Mutating a minibinder against an IscA-like protein

The target is an IscA-like FeS cluster assembly protein from Oscillatoriales: MIHLTQSATNEVLRQQSRKNDSNLLFRLGVKSGGCCDWVYTFSLEPSATANDGVYQCGSIKIVIDSHSAPYLEGLTLDYSEDLMGGGFRFDNPNAAKTCSCGHSFVRKS

The starting design is a minibinder of 91 residues: GEEDEELDEFVKNYRELMDSEYGLYFSERSREDFEKVMEEVRKDPEARRLLLSYYSAAKEEIEENGVEEILYYLAMRDKFNAELRERRARQ

A model of the two together, with the target as the first chain:
Amino acid sequence: MIHLTQSATNEVLRQQSRKNDSNLLFRLGVKSGGCCDWVYTFSLEPSATANDGVYQCGSIKIVIDSHSAPYLEGLTLDYSEDLMGGGFRFDNPNAAKTCSCGHSFVRKS
Amino acid sequence: GEEDEELDEFVKNYRELMDSEYGLYFSERSREDFEKVMEEVRKDPEARRLLLSYYSAAKEEIEENGVEEILYYLAMRDKFNAELRERRARQ
């Protein structure tokens, strides 16, 4: 199960509003690469596919493909500001190590 | 000089990234915050050197490991943010 803090939820809602479509799905995923083994990906999309799990998290519909799902189980997505700009923060129980950028990780065995 | 051109390239590319499909990777305030920090960086040769060194290091790691360009900007941003917090805490 994925958890979004209130701050993260508010940011997704703001991004949906910028696109004038409150029905956009928030896709979360992983792909190989980055400064570690895996890198988080995300986008706003109009629809899911057959391989997607769709999860309701508060007012946000989250889409995760079947290959990404085990890498993200139990993830808490947060959002914060910072001096040269901020963004989403990842608290991932499946990560043994997170790179300094915070957007890539090494999976626990 | 070469450092000024590299900084201009970095600034241009960062702005383009914030306006692109990768805008979700940046906060709503990111453009204003970025511009304020860049004004400080242009006036501070040591800060400029550190920023460009982080930029170069991130590019090398990403090219070697095959990641998307967005990730080297995020890695550099977070490292530089940590440096800025330390500098402000120490004055």
């Amino acid at each position: 199960m994925i958890h979004l803090t209130q701050s993260a939820t508010n940011e997704v809602l703001r991004q949906q509003s910028r696109k004038n479509d409150s029905n956009l799905l928030f896709r979360l995923g992983v792909k190989s690469g980055g400064c570690c083994d895996w890198v988080y990906t995300f986008s706003l999309e109009p629809s899911a596919t057959a391989n997607d799990g769709v999860y309701q998290c508060g007012s946000i519909k989250i889409v995760i493909d079947s290959h990404s799902a085990p890498y993200l189980e139990g993830l808490t997505l947060d959002y914060s500001e910072d001096l040269m700009g901020g963004g989403f923060r990842f608290d991932n129980p499946n990560a043994a190590k997170t790179c300094s950028c915070g957007h890539s990780f090494v999976r626990k065995s | 000089g070469e450092e000024d051109e590299e900084l201009d390239e970095f600034v241009k590319n960062y702005r383009e990234l914030m306006d692109s499909e990768y805008g979700l990777y940046f906060s709503e305030r990111s453009r204003e915050d970025f511009e304020k920090v860049m004004e400080e960086v242009r006036k501070d040769p040591e800060a400029r050197r550190l920023l460009l060194s982080y930029y170069s290091a991130a590019k090398e790691e990403i090219e070697e490991n095959g990641v998307e360009e967005i990730l080297y900007y995020l890695a550099m941003r977070d490292k530089f943010n940590a440096e800025l917090r330390e500098r402000r805490a120490r004055q």

The site on the target includes a loop running from E81 to G86, where acidic E81 and D82 precede hydrophobic L83 and M84. It also takes in R14 and Q15 on a helix, strand residues such as K31, V39, F42 and Y79, and a second loop from S100 to H103. The binder faces this surface with helices 1, 2 and 4 and with loop residues.

All structures and effects on binding described here come from computation, not from experiment. Each round mutates the best design so far and is compared with it.

1. What does R85→F, in the binder's helix 4, do to the starting design? Computed binding goes down. The arginine forms a salt bridge with target D82 and lies against target L83. Phenylalanine could offer a hydrophobic surface to the leucine but cannot pair with the acid, which may explain the loss. The mutant cannot be placed reliably on the target, so its contacts are unknown, and R85 stays.

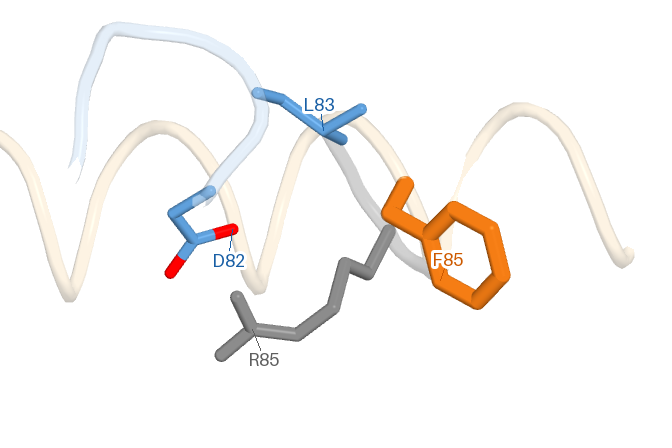
R85→F is laid onto the earlier design's pose near target D82 and L83, with the old side chain gray, the new one orange and the target's residues blue. Each close-up shows one of several predicted models, with close polar atoms joined by dashes; some don't hold up in repeat predictions, and the text doesn't count them.

2. How does S27→Y, in a binder loop, fare? It lowers computed binding and is dropped. The serine sits against target Y79 and hydrogen-bonds to target E81. Tyrosine also has a hydroxyl, but carries it at the far end of a large ring, probably too far out to make the same bond. The prediction settles on no clear arrangement for this mutant.

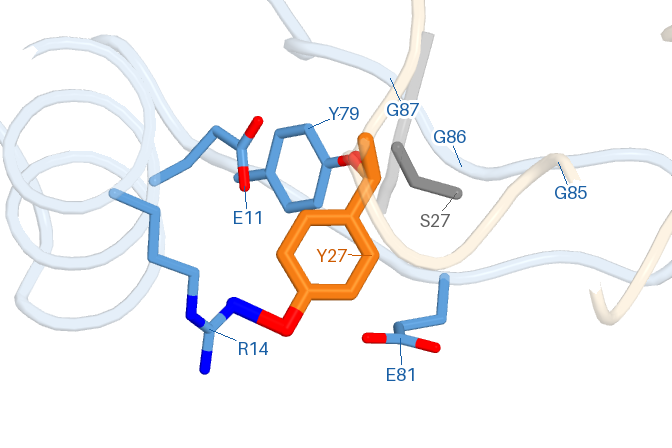
S27→Y is shown with target residues including Y79, E81 and G86.

3. What follows from V37→W in helix 2? Computed binding falls, so the valine stays. Binder V37 is part of a hydrophobic cluster around target M84. Tryptophan is also hydrophobic but much larger, and it may crowd the space that the methionine occupies. There is no dependable model of the new complex to confirm this.

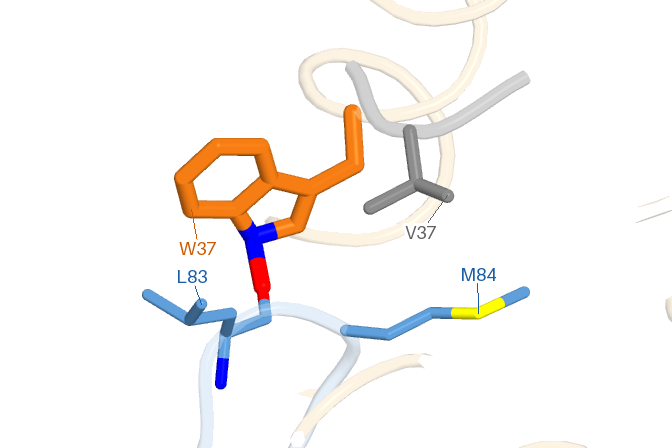
V37→W appears beside target L83 and M84.

4. What happens when Y14→R in helix 1 is paired with E68→W in a loop? Computed binding goes down, and neither is kept. Binder Y14 touches target M84, while binder E68 forms a salt bridge with target K31. The pair puts a charge beside a hydrophobic residue and removes one that had a partner. Either could hurt, and the mutant's position on the target is uncertain.

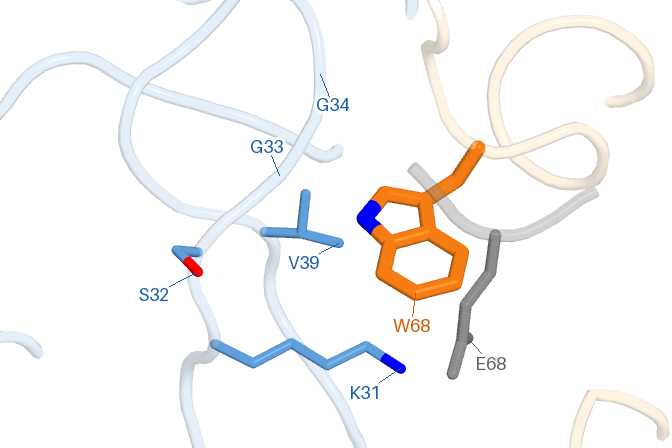
E68→W is drawn with target K31, G34, V39 and their neighbours.

5. And if F10→R in helix 1 accompanies R85→F? Computed binding drops, leaving the starting design in place. Binder F10 belongs to the cluster around target M84, where a charged arginine seems a poor substitute. However, R85→F, which gives up the salt bridge to target D82, is already unfavorable alone. With no trustworthy structure for the pair, the share due to F10→R is unclear.

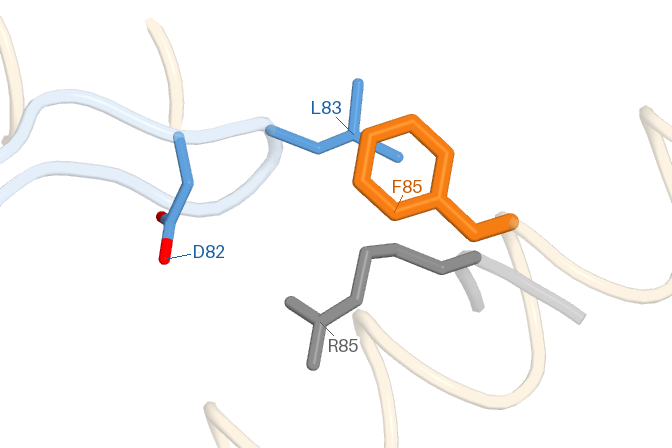
R85→F is seen next to target D82 and L83.

6. What is the effect of D33→N in helix 2? Computed binding goes up sharply, and this becomes the best design so far. The aspartate holds a negative charge close to target E81. Asparagine is about the same size but neutral, and its amide hydrogen-bonds to the backbone of target D82. Trading repulsion for a hydrogen bond probably explains the gain.

Elsewhere, the backbones of binder E28 and R29 now bond to target E81, and binder Y14 bonds to the backbone of target M84. Binder L24 loses touch with target L44, as does binder R88 with target L83.

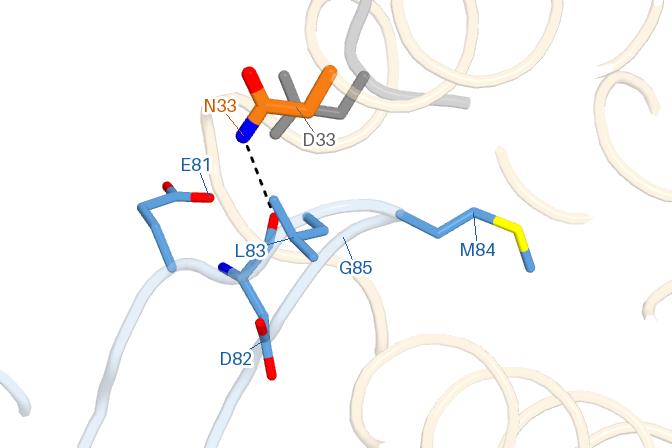
D33→N is shown along the target loop from E81 to G85.

7. How does the design respond to N33→T together with N81→E in helix 4? Computed binding goes down steeply, and both asparagines stay. Binder N33 bonds to the backbone of target D82. Binder N81 rests against target D82 and M84 and bonds to the backbone of M84 and G85. Threonine has a shorter reach, while glutamate lacks the amide's hydrogen-bond donor and would bring a negative charge near D82. Both are plausible causes, but the mutant yields no reliable complex.

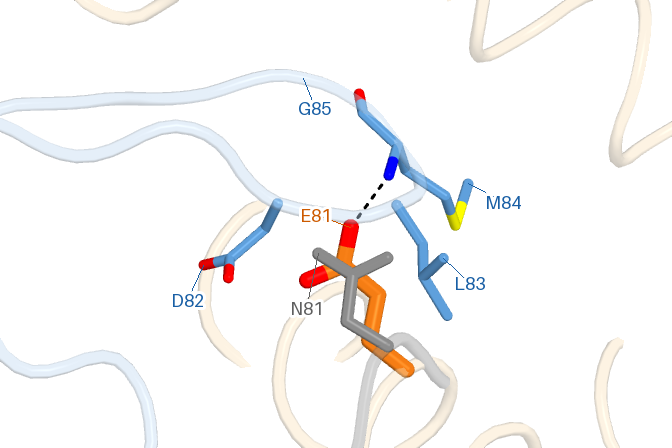
N81→E is pictured with target D82, L83, M84 and G85.

8. What comes of S30→M in helix 2? Computed binding takes a large fall, and the mutation is discarded. The serine hydrogen-bonds to the backbone of target G86. Methionine has no hydroxyl to do so and may be too long to fit so near the target's main chain. Where this mutant would sit remains unresolved.

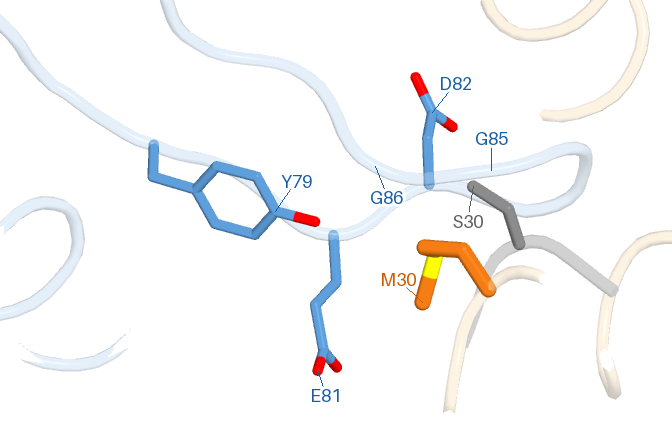
S30→M appears among target Y79, E81, D82, G85 and G86.

9. Where does L71→Y in helix 4 lead? Computed binding goes up, and the tyrosine is carried forward with N33. The leucine contacts target V39 and H103, whereas the tyrosine contacts only V39. Binder Y14 also loses its hydrogen bond to the backbone of target M84. A broad ring may cover this surface better, but the contacts do not explain the gain.

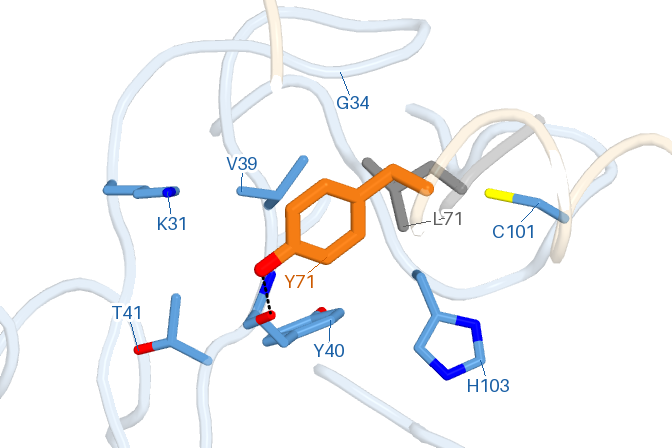
L71→Y is drawn with target residues including G34, V39, C101 and H103.

10. What does the loop mutation L24→A change? Computed binding declines, so the leucine is retained. Binder L24 reaches target Q15, F42, S43 and F88, while alanine only grazes Q15 and F42. The likely cost is lost hydrophobic contact with the phenylalanines. Farther away, binder Y14 regains its bond to the backbone of target M84, and binder R85 loses contact with target L83.

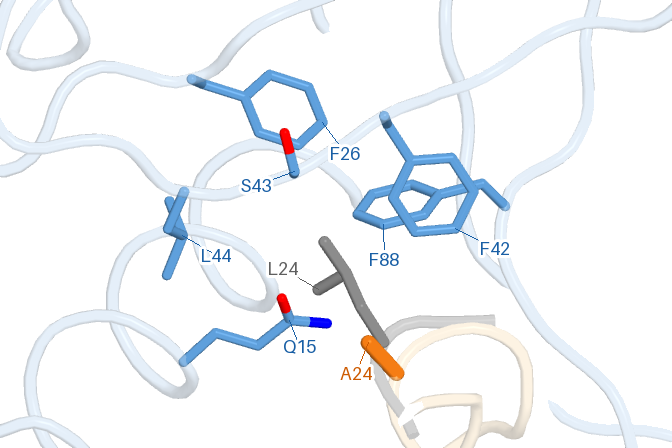
L24→A is shown with target Q15, F42, S43, F88 and nearby residues.

11. What about S27→I, in the same loop? Computed binding goes far down, and the serine stays. In the best design so far, binder S27 nestles against target Y79 and G86 and hydrogen-bonds to target E81. Both its side chain and its backbone also bond to the backbone of G86. Isoleucine gives no convincing placement on the target. Like tyrosine, it is probably too bulky here, and it has no hydroxyl at all.

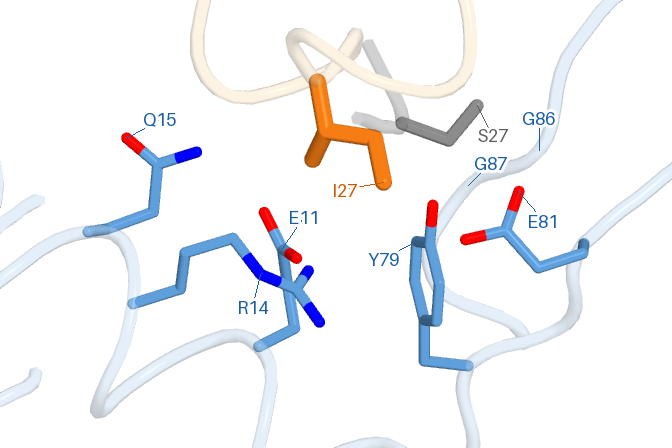
S27→I is seen with target residues including R14, Y79, E81 and G86.

12. How does F34→Y in helix 2 turn out? It brings a large drop in computed binding and is not kept. Binder F34 lies against target M84, and tyrosine differs only by a hydroxyl. That polar group may find neither room nor a partner in the hydrophobic cluster, although the predicted complex is too uncertain to show this.

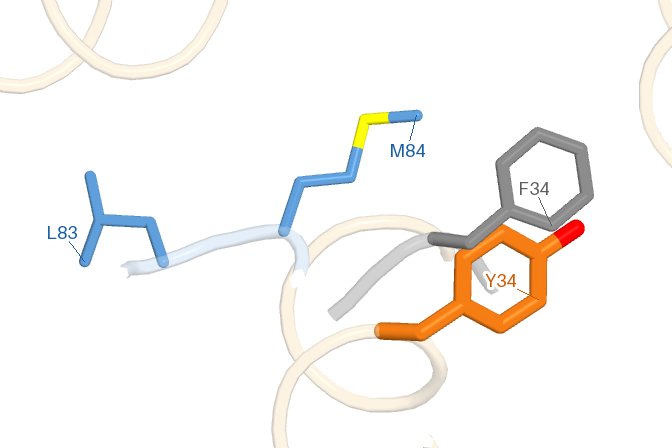
F34→Y is pictured beside target L83 and M84.

13. What do R29→K in the loop and L74→G in helix 4 do together? Computed binding falls sharply, and both are set aside. Binder R29 touches target E81 and bonds to it through its own backbone, which lysine could in principle also do. Binder L74 contacts target H103, and glycine removes that side chain while tending to loosen a helix. The mutant has no well-defined position, and the two effects cannot be separated.

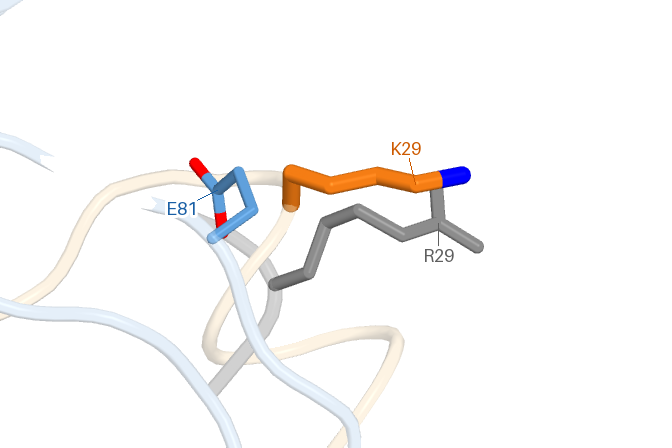
R29→K is drawn next to target E81.

14. What results from combining F26→R in the loop with N33→G? Computed binding goes down by a wide margin, so neither is adopted. Binder F26 only brushes target G86, though its ring could matter to the binder's own fold. Glycine at binder position 33 removes the amide that bonds to the backbone of target D82. No credible arrangement emerges for the pair, and either mutation could be responsible.

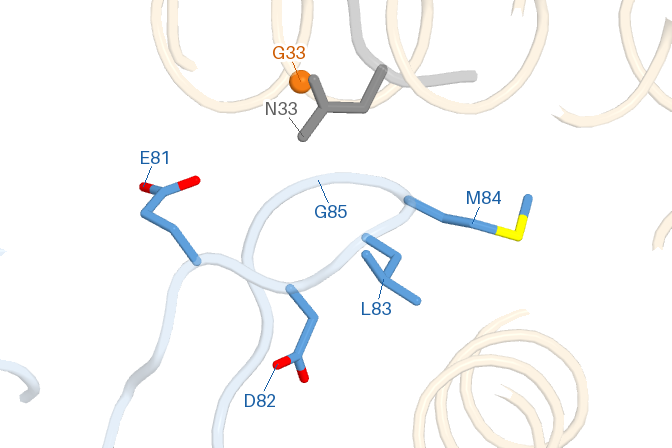
N33→G appears with target residues E81 through G85.

15. How do V67→G in a loop and D78→N in helix 4 fare as a pair? Computed binding rises, and both join the best design so far. Binder V67 makes only marginal contact with target G34, and the glycine has no lasting contact. Binder D78 sits near the like charge of target D82, whereas N78 hydrogen-bonds to the backbone of target S100 and C101.

Helix 4 also engages that second loop more fully, with binder Y71, L74 and A75 gaining contact with target H103, C101 and S100, respectively. Binder L24 lets go of target S43. The swap of acid for amide resembles D33→N and is a plausible cause, but neither mutation is tried alone.

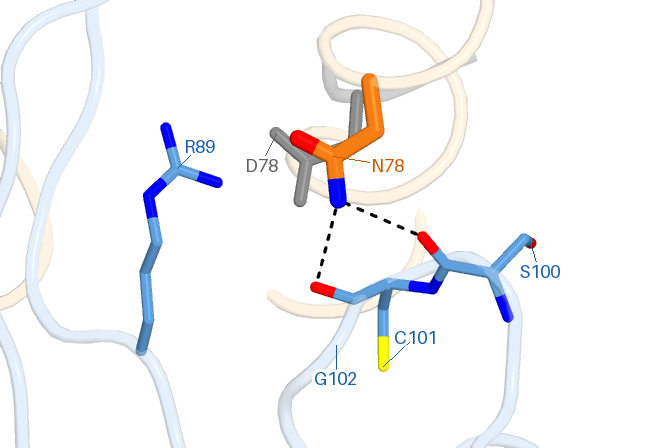
D78→N is shown with target R89, S100, C101 and G102.

16. What happens with K36→R in helix 2? Computed binding stays about level, and the lysine remains. It has no persistent contact with the target, and arginine only skims target L83, while binder N33 picks up a contact with target M84. Exchanging one positive side chain for another at the rim of the interface appears to matter little.

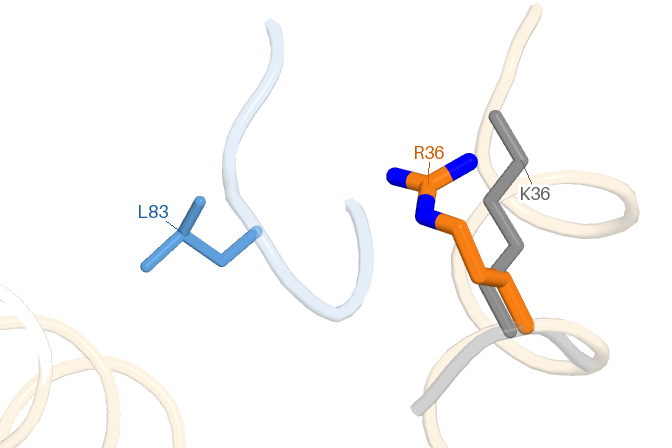
K36→R is pictured near target L83.

17. What is the outcome of S27→A? Computed binding goes down heavily, and the serine is kept. Alanine still fits against target Y79 and G86, but the hydrogen bonds to target E81 and G86 are gone. Next door, binder E28 loses its salt bridge to target R14 and its backbone bonds to target Y79 and E81, bonding to target E11 instead. Binder R29 ends up near the like charge of R14. Since bulk cannot explain this result, the serine's precisely placed hydroxyl seems to organize the loop, which also fits the losses with tyrosine and isoleucine.

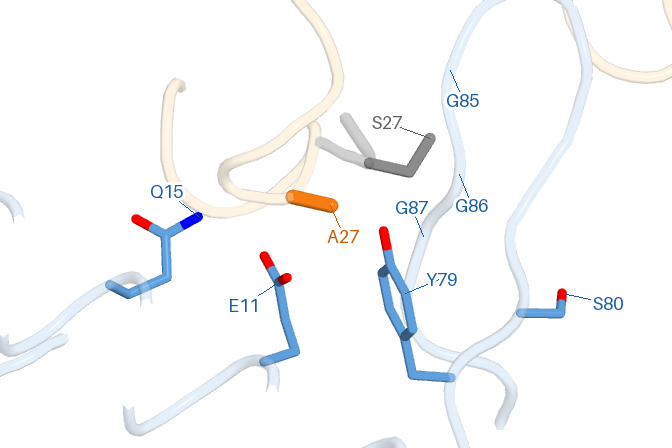
S27→A is drawn with target residues including E11, Y79 and G86.

18. What follows when Y14→L comes with the loop mutation E28→R? Computed binding drops steeply, and the pair is rejected. Binder Y14 touches target M84, but the leucine makes no stable contact, and binder M38 loses touch with M84 too. Binder R28 still lies against target R14, now setting positive against positive where there was a salt bridge. Its backbone keeps the bond to target Y79 but loses the one to target E81. Repulsion and thinner packing around M84 may both contribute.

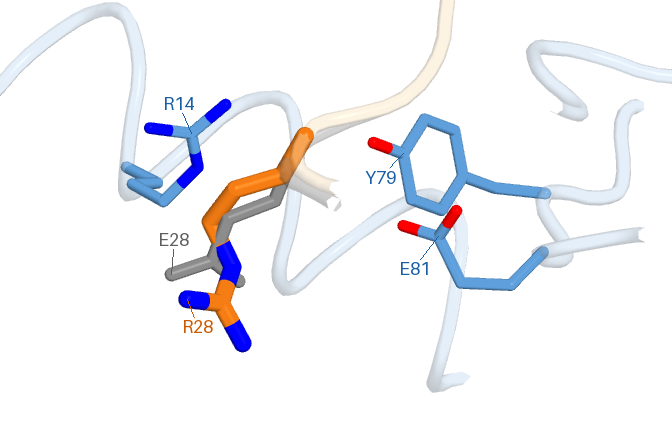
E28→R appears with target R14, Y79 and E81.

19. How does L74→Q in helix 4 affect the design? Computed binding goes down a long way, so the leucine stays. Binder L74 lies against both target C101 and H103, and glutamine keeps only C101. A new contact between binder L51 and target M84 does not make up the difference. This spot seems to suit a hydrophobic side chain that reaches the histidine ring, in keeping with the earlier pair containing L74→G.

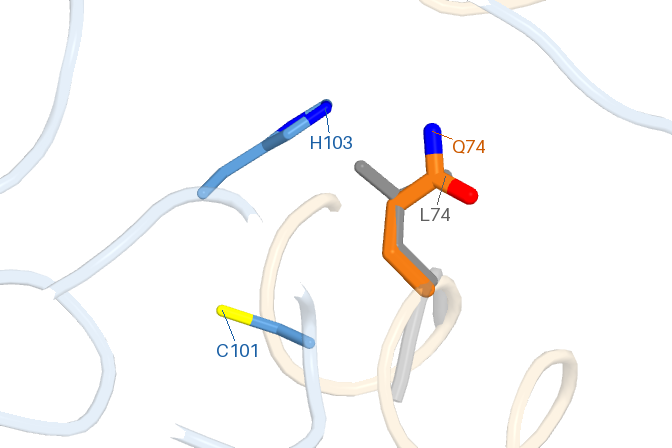
L74→Q is shown beside target C101 and H103.

The best design overall comes from round 15 and carries D33→N, V67→G, L71→Y and D78→N. Its computed binding is far above that of the starting design, and its interface is predicted with confidence.

Its sequence is: GEEDEELDEFVKNYRELMDSEYGLYFSERSRENFEKVMEEVRKDPEARRLLLSYYSAAKEEIEENGGEEIYYYLAMRNKFNAELRERRARQ

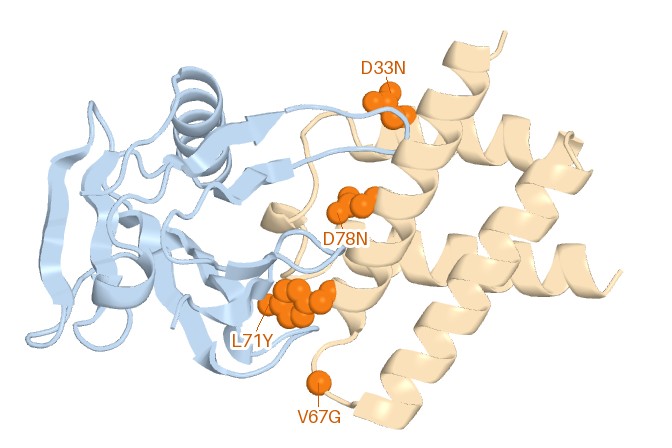
The whole final complex has the target in pale blue and the binder in pale orange, with side chains that differ from the start as orange spheres.

What does this target want from a binder? The predictions favor a close-fitting, largely hydrophobic pocket for target M84, lined by binder F10, Y14, F34, V37, M38 and F80. They also favor leucine at binder position 24 against target F42 and F88, leucine at 74 against target C101 and H103, and tyrosine at 71 over target V39.

Along the target's loops, the predictions favor compact, neutral side chains that hydrogen-bond to exposed backbone. Binder S27 does this at target G86 while also bonding to target E81, and it outperforms every replacement tried. Binder N33 bonds to the backbone of target D82, binder N78 to that of S100 and C101, and binder N81 to that of M84 and G85, though the evidence for N78 and N81 comes from paired mutations. The favored design also keeps charges that have partners: binder E28, E68 and R85 pair with target R14, K31 and D82, respectively.

The predictions argue against acids near target E81 and D82, a positive charge facing target R14, extra bulk or polarity in the pocket for M84, a shorter side chain at binder position 24, a polar one at 74, and the loss of the serines at binder positions 27 and 30.